# Fitting a nanobody to a helix-turn-helix surface

The target is a helix-turn-helix domain-containing protein from Pseudomonadota, and the site in question mixes nonpolar side chains with charged ones across several helices and their connecting loops. That mixture poses a chemical problem. Covering nonpolar surface is generally favorable, but covering a charged or polar group strips away water that the binder must somehow replace. We compare a series of nanobody variants that face this trade, each made from the best design so far. All structures and binding effects here come from computation rather than measurement.

Target sequence: MLAHRLKQARLRAGLSQEKLGKLAGIDPMSASARMNQYERGKHSPDYQLMCRVAEILNMPVSWFYTADDEQARLQEIFYHLDANTRRPLLTQAESLIAANPPSNSSASNGNTAQPTTAN

Starting nanobody: EVQLVESGGGVVQPGGSLRLSCAASGFTFSLSAMYWYRQAAGIERELIASIFKDGEASYVDSVKGRFTISRDNSENTMYLQMNSLRAEDTGLYYCARLGRKPLLGGPLYEYWGQGTLVTVSS

This is the structural model for those sequences.
């Protein structure tokens, strides 16, 4: 679990460490201390606790484990879309990858002496 | 508009049982974590039980084993079955949910019902 994402989502939600821990089912006497350890990266919550935390913070649980900010942003957006919007988005994304193949699968530099010219 | 209406409170003897209900409207109940709080006179409200959208429940130690939280998503209703009631269980019982504005990000808000009174007296 990425500790900076936990802190970011908690602050965005306007929740204290203590309140979030209590809402997630951590013992009230230790909720603040345990949440602080998770946000400092000193301890990691188990996956079931992270699922509860993610539900409370209204975030996909995968977001807390995704290092790439753009991938995390896409997960967050997709999570909050309804099914009628998700389907066209996926179709459009599939069209974009088909029309724009990864550059490492293309030998084309267009107008230069490329490896494919057998120099 | 979010509405939460508690019912089922009353007067019972120690060791007795009560079942509280929370009728919910104005939001997608099946996707919301729901909570029971209680408030004794002169004390802050305390969270006592939580139920998540998948039906998993969590309890504070003082009620664990005696209280059972449940939900019926088809009726938009949450329940609290209270068994083996004690004098210290006396208080106003509130249901609550967390919500947010429709936009991504921003603070969560707590929505509360009016409360239902539980009195445990010998």

Residues are numbered sequentially along each chain, without an antibody numbering scheme. The nanobody meets the target with its three variable loops, CDR1, CDR2 and CDR3, and with part of its framework.

## Step 1: F52N, K53N and P107M

In the binder's CDR2, Phe52 rests against the target's Ala24, Arg52, Glu55 and Ile56, while Lys53 lies against that same Glu55 and makes a backbone hydrogen bond to it. Both become asparagine. Pro107 in CDR3, which only grazes the target's Arg12, Ala13 and Gly14, becomes methionine.

What these swaps do to predicted binding is weaken it severely, so the starting design stays. The variant cannot be placed reliably on the target. Losing the aromatic ring is a plausible cause, but the three changes cannot be separated here.

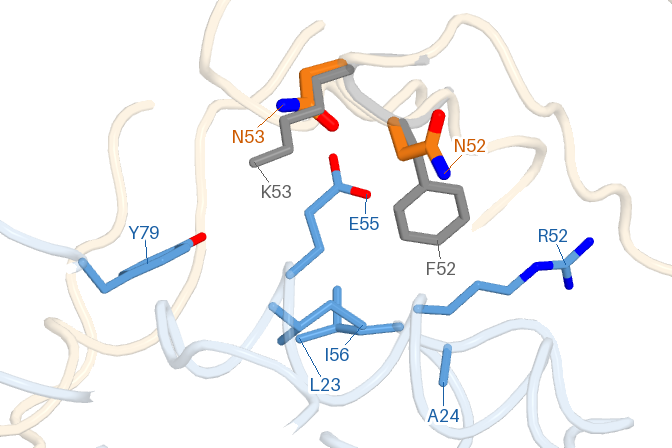
F52N and K53N laid onto the earlier pose, with old side chains in gray, new ones in orange, and target Leu23, Ala24, Arg52, Glu55, Ile56 and Tyr79 in blue. Dashes in these pictures mark polar contacts in a single prediction; the text goes by what most predictions agree on, which may be fewer bonds.

## Step 2: F52W

The binder's Phe52, seated against target Ala24, Arg52, Glu55 and Ile56, now becomes the larger tryptophan. Relative to the best design so far, predicted binding is about unchanged, and phenylalanine stays.

Trp52 keeps those partners except Ile56. Elsewhere, binder Val60 meets target Pro28, and binder Leu98 meets target Leu23 and Ile56. The patch appears to accept a second kind of aromatic ring without rewarding its extra size.

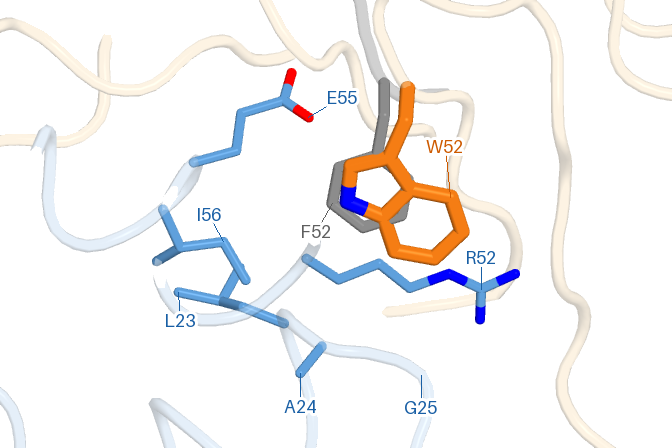
F52W beside target Leu23, Ala24, Gly25, Arg52, Glu55 and Ile56.

## Step 3: F52K and P107Y

Lysine replaces the binder's Phe52 on that same patch, and tyrosine replaces its Pro107 at the edge of target Arg12, Ala13 and Gly14. If these swaps go ahead, the best design so far is expected to remain much the better binder, so neither is kept.

No dependable bound arrangement emerges. Lysine could in principle pair with target Glu55, but it also brings a positive charge near target Arg52 and offers no flat face for packing. The tyrosine may share the blame.

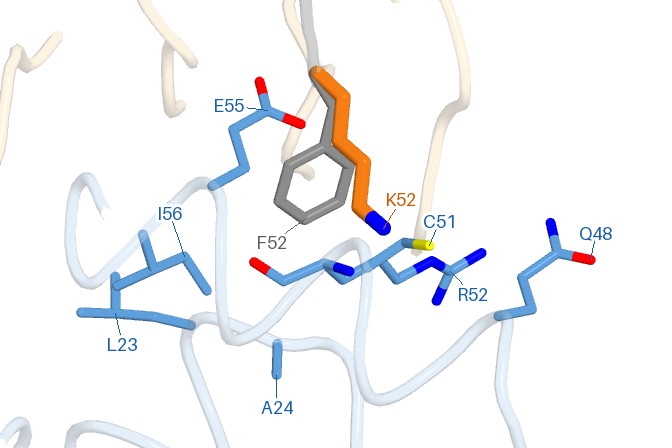
F52K laid onto the earlier pose, with target Leu23, Ala24, Gln48, Cys51, Arg52, Glu55 and Ile56.

## Step 4: E56S

Glu56 in the binder's CDR2 hydrogen-bonds to target Gln48 and forms a salt bridge with target Arg52. With serine in its place, the binder is predicted to outperform the best design so far, and E56S is carried forward.

Ser56 hydrogen-bonds to target Arg52. Binder Leu98 gains contact with target Leu23, while binder Leu47 loses target Lys22. A salt bridge need not be a net gain: glutamate is costly to dehydrate and hold still, and a short, neutral serine may engage the arginine more cheaply.

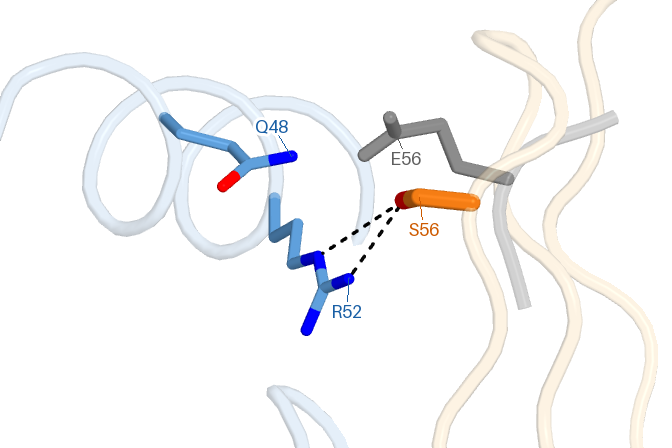
E56S beside target Gln48 and Arg52.

## Step 5: L108V

Leu108 in the binder's CDR3 lies against target Ala13, and their backbones share a hydrogen bond. The swap shortens it to valine. Its predicted effect is to strengthen binding, and L108V joins the design.

Val108 keeps both interactions. Binder Leu47 regains target Lys22 and binder Val60 meets target Pro28, although binder Ala33 stops packing against target Glu55 and binder Arg100 loses its hydrogen bond to the backbone of target Leu57. These exchanges give no clear explanation. Valine branches close to the backbone and favors extended conformations, so it may steady the pairing with the target.

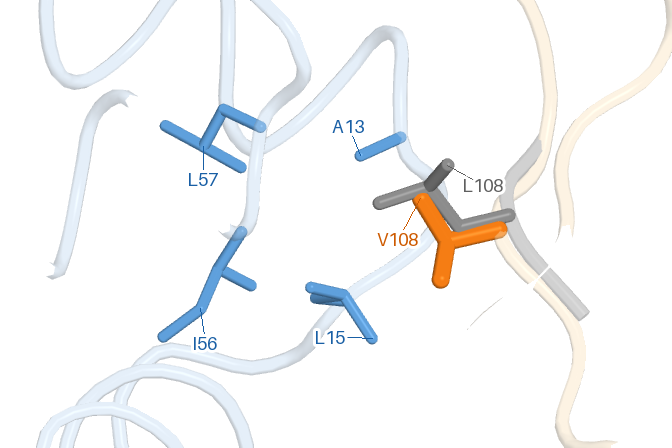
L108V beside target Ala13, Leu15, Ile56 and Leu57.

## Step 6: R100I

Arg100 in the binder's CDR3 now hydrogen-bonds to the backbone of target Ile56 and leans on target Asn58. It becomes isoleucine. Compared with the best design so far, modelled binding stays about level, and the swap is not adopted.

Ile100 retains the contact with target Asn58 but has no side-chain donor for the hydrogen bond. That bond therefore seems to contribute little on balance.

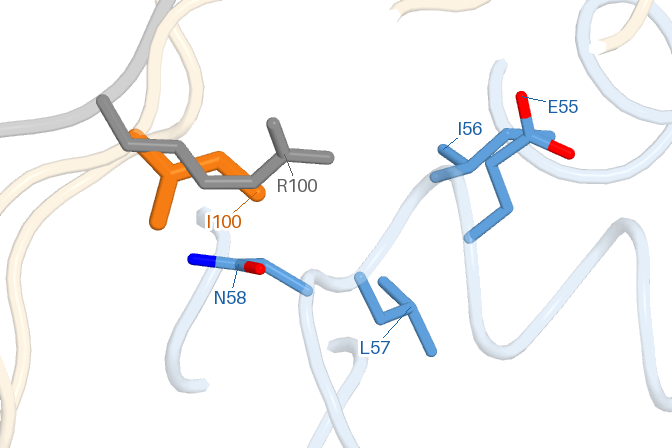
R100I beside target Glu55, Ile56, Leu57 and Asn58.

## Step 7: F52T

The binder's Phe52, which at this point covers target Leu23, Ala24 and Arg52, becomes threonine. If this swap is made, the best design so far is predicted to be the better binder by a wide margin. Phenylalanine remains.

The variant has no trustworthy position on the target. Because the swap stands alone, it ties the loss to this position, where threonine is probably too small and polar to replace the ring.

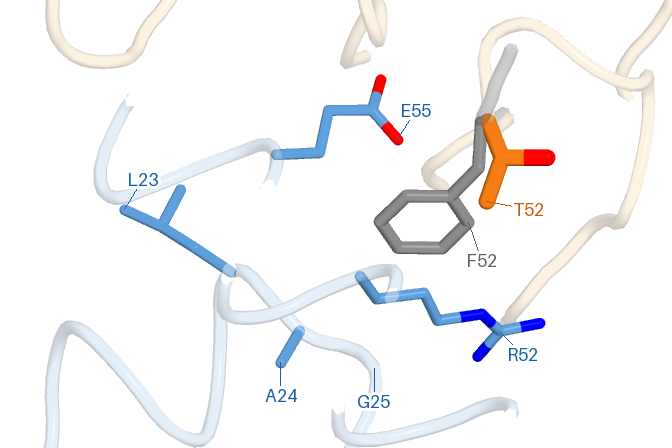
F52T laid onto the earlier pose, with target Leu23, Ala24, Gly25, Arg52 and Glu55.

## Step 8: S56E

The binder's Ser56, hydrogen-bonded to target Arg52, returns to glutamate. With S56E in place, the binder underperforms the best design so far in the prediction, and serine stays.

The salt bridge returns, but binder Val60 loses target Pro28 and binder Leu104 loses target Glu76. This agrees with step 4 and suggests that accommodating the longer, charged side chain costs more than the ion pair repays.

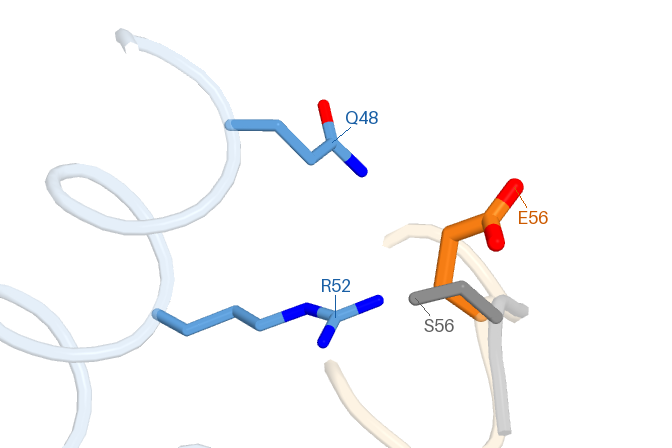
S56E beside target Gln48 and Arg52.

## Step 9: P107L, V108D and E110Y

Three residues of the binder's CDR3 change together. Pro107 brushes target Arg12 and Ala13, Val108 packs and pairs its backbone with target Ala13, and Glu110 forms a salt bridge with target Lys19. What the swaps to leucine, aspartate and tyrosine do to computed binding is weaken it greatly, and all are dropped.

The bound arrangement is too uncertain to assign contacts. Aspartate probably puts a charge against nonpolar surface, and tyrosine removes an ion pair, but no single swap can be held responsible.

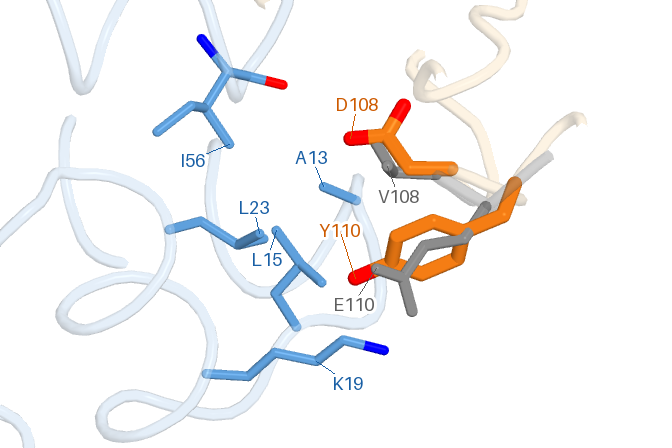
V108D and E110Y with target Ala13, Leu15, Lys19, Leu23 and Ile56.

## Step 10: F52R and S56Y

Arginine replaces the binder's Phe52 over target Leu23, Ala24 and Arg52, and tyrosine replaces its Ser56, a hydrogen-bond partner of target Arg52. Relative to the best design so far, predicted binding deteriorates sharply, and the pair is set aside.

Again the complex is not predicted with confidence. The new arginine may repel the target's, and tyrosine may crowd the space that serine occupies.

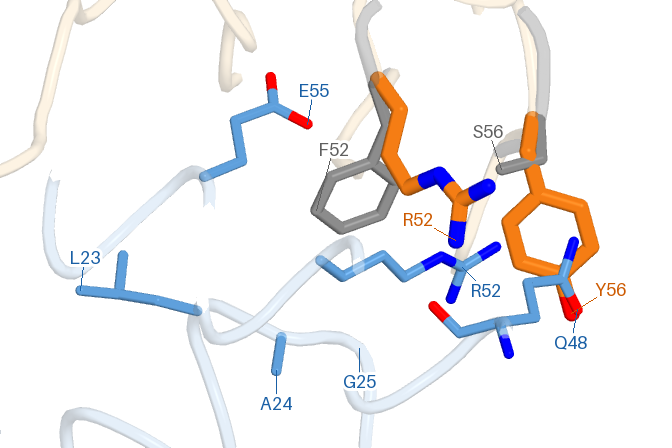
F52R and S56Y laid onto the earlier pose, with target Leu23, Ala24, Gly25, Gln48, Arg52 and Glu55.

## Step 11: S56N

The binder's Ser56, with its hydrogen bond to target Arg52, becomes asparagine, also neutral and polar but somewhat larger. If S56N goes ahead, the best design so far is expected to remain the better binder, so serine is retained.

Asn56 only skims target Gln48 and Arg52, and the hydrogen bond is gone. Neutrality alone seems insufficient: the size and reach of the polar group probably matter too.

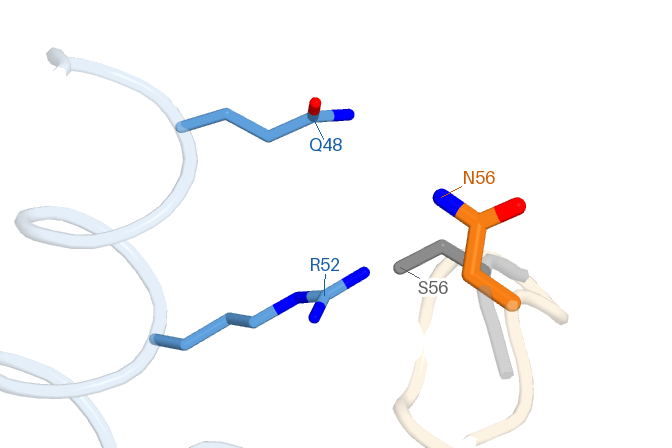
S56N beside target Gln48 and Arg52.

## Step 12: Y35I

Tyr35 in the binder's CDR1 lies against target Leu23 and hydrogen-bonds to its backbone. With isoleucine there, the binder is predicted to fall far short of the best design so far, and the swap is rejected.

Ile35 still touches target Leu23, without the hydrogen bond. Binder Phe52 gains target Ile56, but binder Leu47 and Leu104 lose target Lys22 and Ile77, respectively, and binder Ser58 loses a hydrogen bond to the backbone of target Gly25. The missing ring, the missing hydroxyl or both could be unsettling the interface.

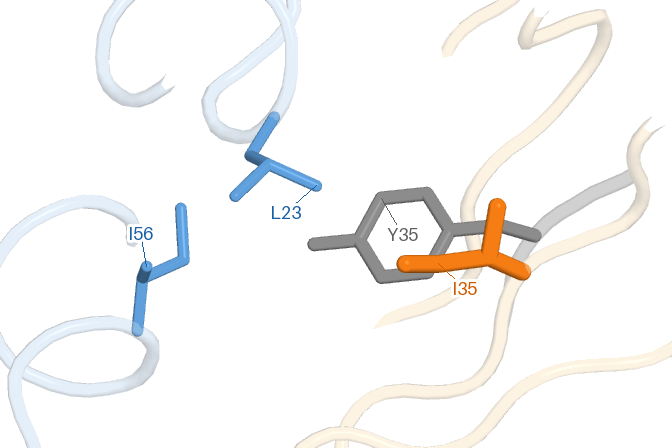
Y35I beside target Leu23 and Ile56.

## Step 13: F52A

Alanine trims the binder's Phe52, which covers target Leu23, Ala24 and Arg52, to a methyl group. The computed effect is to weaken binding drastically, and phenylalanine stays.

No convincing placement on the target is found. Alanine adds neither charge nor polarity, so the likeliest cause is simply the loss of the ring's broad packing surface.

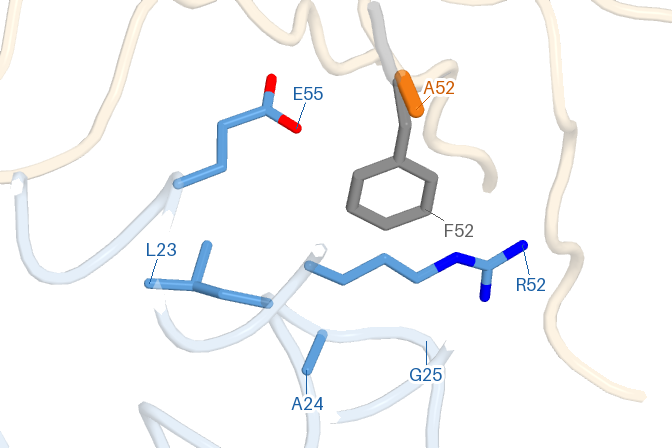
F52A laid onto the earlier pose, with target Leu23, Ala24, Gly25, Arg52 and Glu55.

## Step 14: R100I, L103P and P107R

In the binder's CDR3, Arg100 contacts target Asn58 and the backbone of target Ile56, Leu103 has no consistent partner, and Pro107 grazes target Arg12 and Ala13. They become isoleucine, proline and arginine. Against the best design so far, predicted binding improves, and all three are carried forward.

Ile100 rests on target Asn58, Pro103 lightly touches target Asn58 and His80, and Arg107 lies against target Ala13. Binder Val108 also reaches target Leu15. R100I alone makes little difference in step 6, so the gain probably involves one or both of its companions. Relocating a proline may help shape the loop to the site.

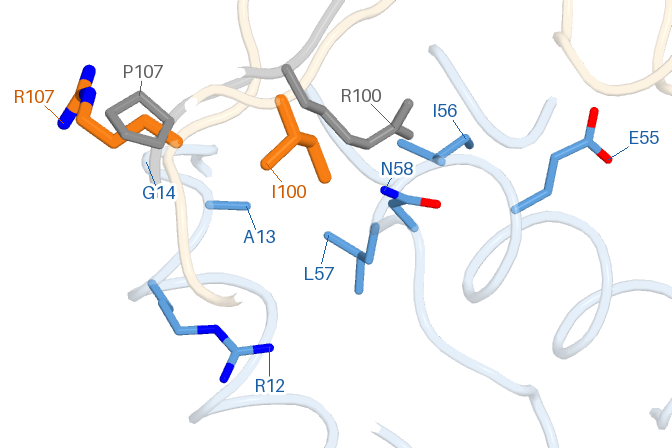
R100I and P107R with target Arg12, Ala13, Gly14, Glu55, Ile56, Leu57 and Asn58.

## Step 15: Y35F and L98V

The binder's Tyr35, packed against target Leu23 and hydrogen-bonded to its backbone, becomes phenylalanine. Its Leu98 in CDR3, touching target Leu23 and Ile56, becomes valine. If both swaps go ahead, the best design so far is predicted to be outperformed, and both are kept.

Phe35 and Val98 each press against target Leu23. Binder Phe52 trades target Leu23 for Ile56, and binder Arg107 no longer packs against target Ala13. Neither swap can take sole credit. Still, the hydroxyl appears dispensable here, which suggests that the loss in step 12 owes more to the missing ring.

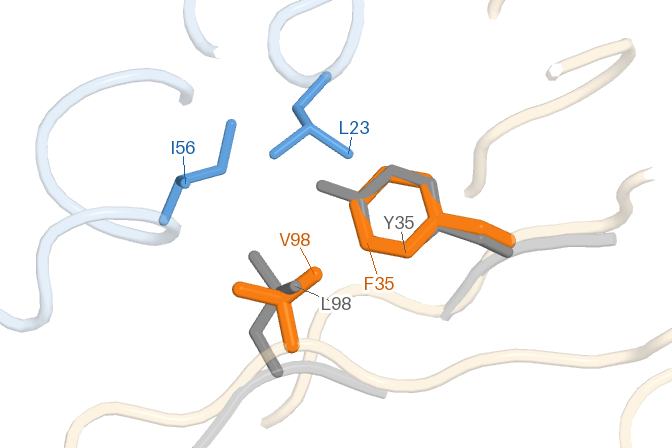
L98V and Y35F beside target Leu23 and Ile56.

## Step 16: L31Y and A33K

In the binder's CDR1, Leu31 just reaches target Glu55, while Ala33 sits against that glutamate and makes a backbone hydrogen bond to it. With tyrosine and lysine in their respective places, the binder is predicted to underperform the best design so far by a large margin. Neither swap is kept.

Tyr31 finds no lasting contact. Lys33 hydrogen-bonds to the backbone of target Glu55 and packs against target Glu55 and Ile56, while binder Phe52 loses that isoleucine. The long lysine may intrude on the ring's packing, although the tyrosine could also contribute.

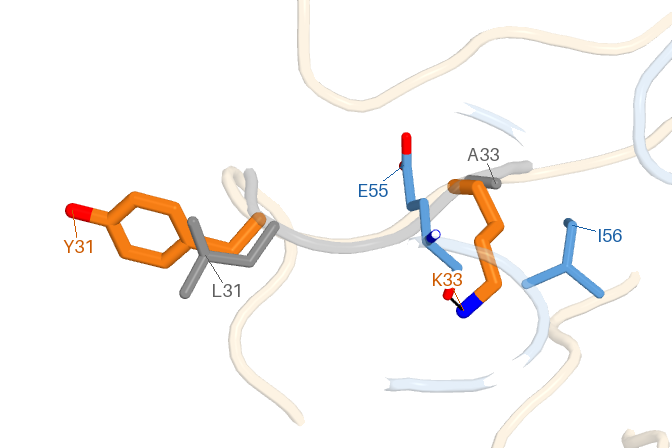
A33K and L31Y beside target Glu55 and Ile56.

## The resulting design

The best design overall is the one from step 15, carrying Y35F, E56S, L98V, R100I, L103P, P107R and L108V. It is predicted to bind far better than the start, and its interface is modelled with confidence.

Final sequence: EVQLVESGGGVVQPGGSLRLSCAASGFTFSLSAMFWYRQAAGIERELIASIFKDGSASYVDSVKGRFTISRDNSENTMYLQMNSLRAEDTGLYYCARVGIKPPLGGRVYEYWGQGTLVTVSS

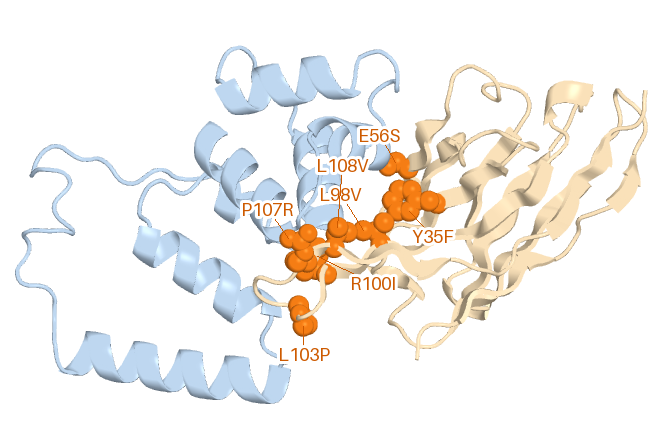
The whole final complex, with the target in pale blue, the binder in pale orange and the side chains that differ from the start as orange spheres.

## What this target wants from a binder

The predictions favor two aromatic anchors. Binder position 52 covers target Ala24, Arg52, Glu55 and Ile56, with tryptophan serving about as well as phenylalanine. Binder position 35 sets a ring against target Leu23, which also meets the binder's nonpolar Leu47 and Val98.

Around these anchors, compact side chains are favored: serine at binder position 56 to hydrogen-bond with target Arg52, valine at 108 against target Ala13 and Leu15, and probably alanine at 33. The preferred design also has backbone hydrogen bonds from binder Ala33 and Lys53 to target Glu55, and between binder Val108 and target Ala13. Binder Tyr37 and Glu110 give target Lys19 a hydrogen bond and a salt bridge, though neither is tested alone. In CDR3, Ile100, Pro103 and Arg107 are favored as a set.

The predictions argue against small residues at binder position 52, isoleucine at 35, and glutamate or asparagine at 56. Charged replacements at 33, 52 or 108 also look risky, although that evidence comes only from combined swaps. On this surface, preserving aromatic packing appears to matter more to predicted binding than keeping every side-chain hydrogen bond or salt bridge.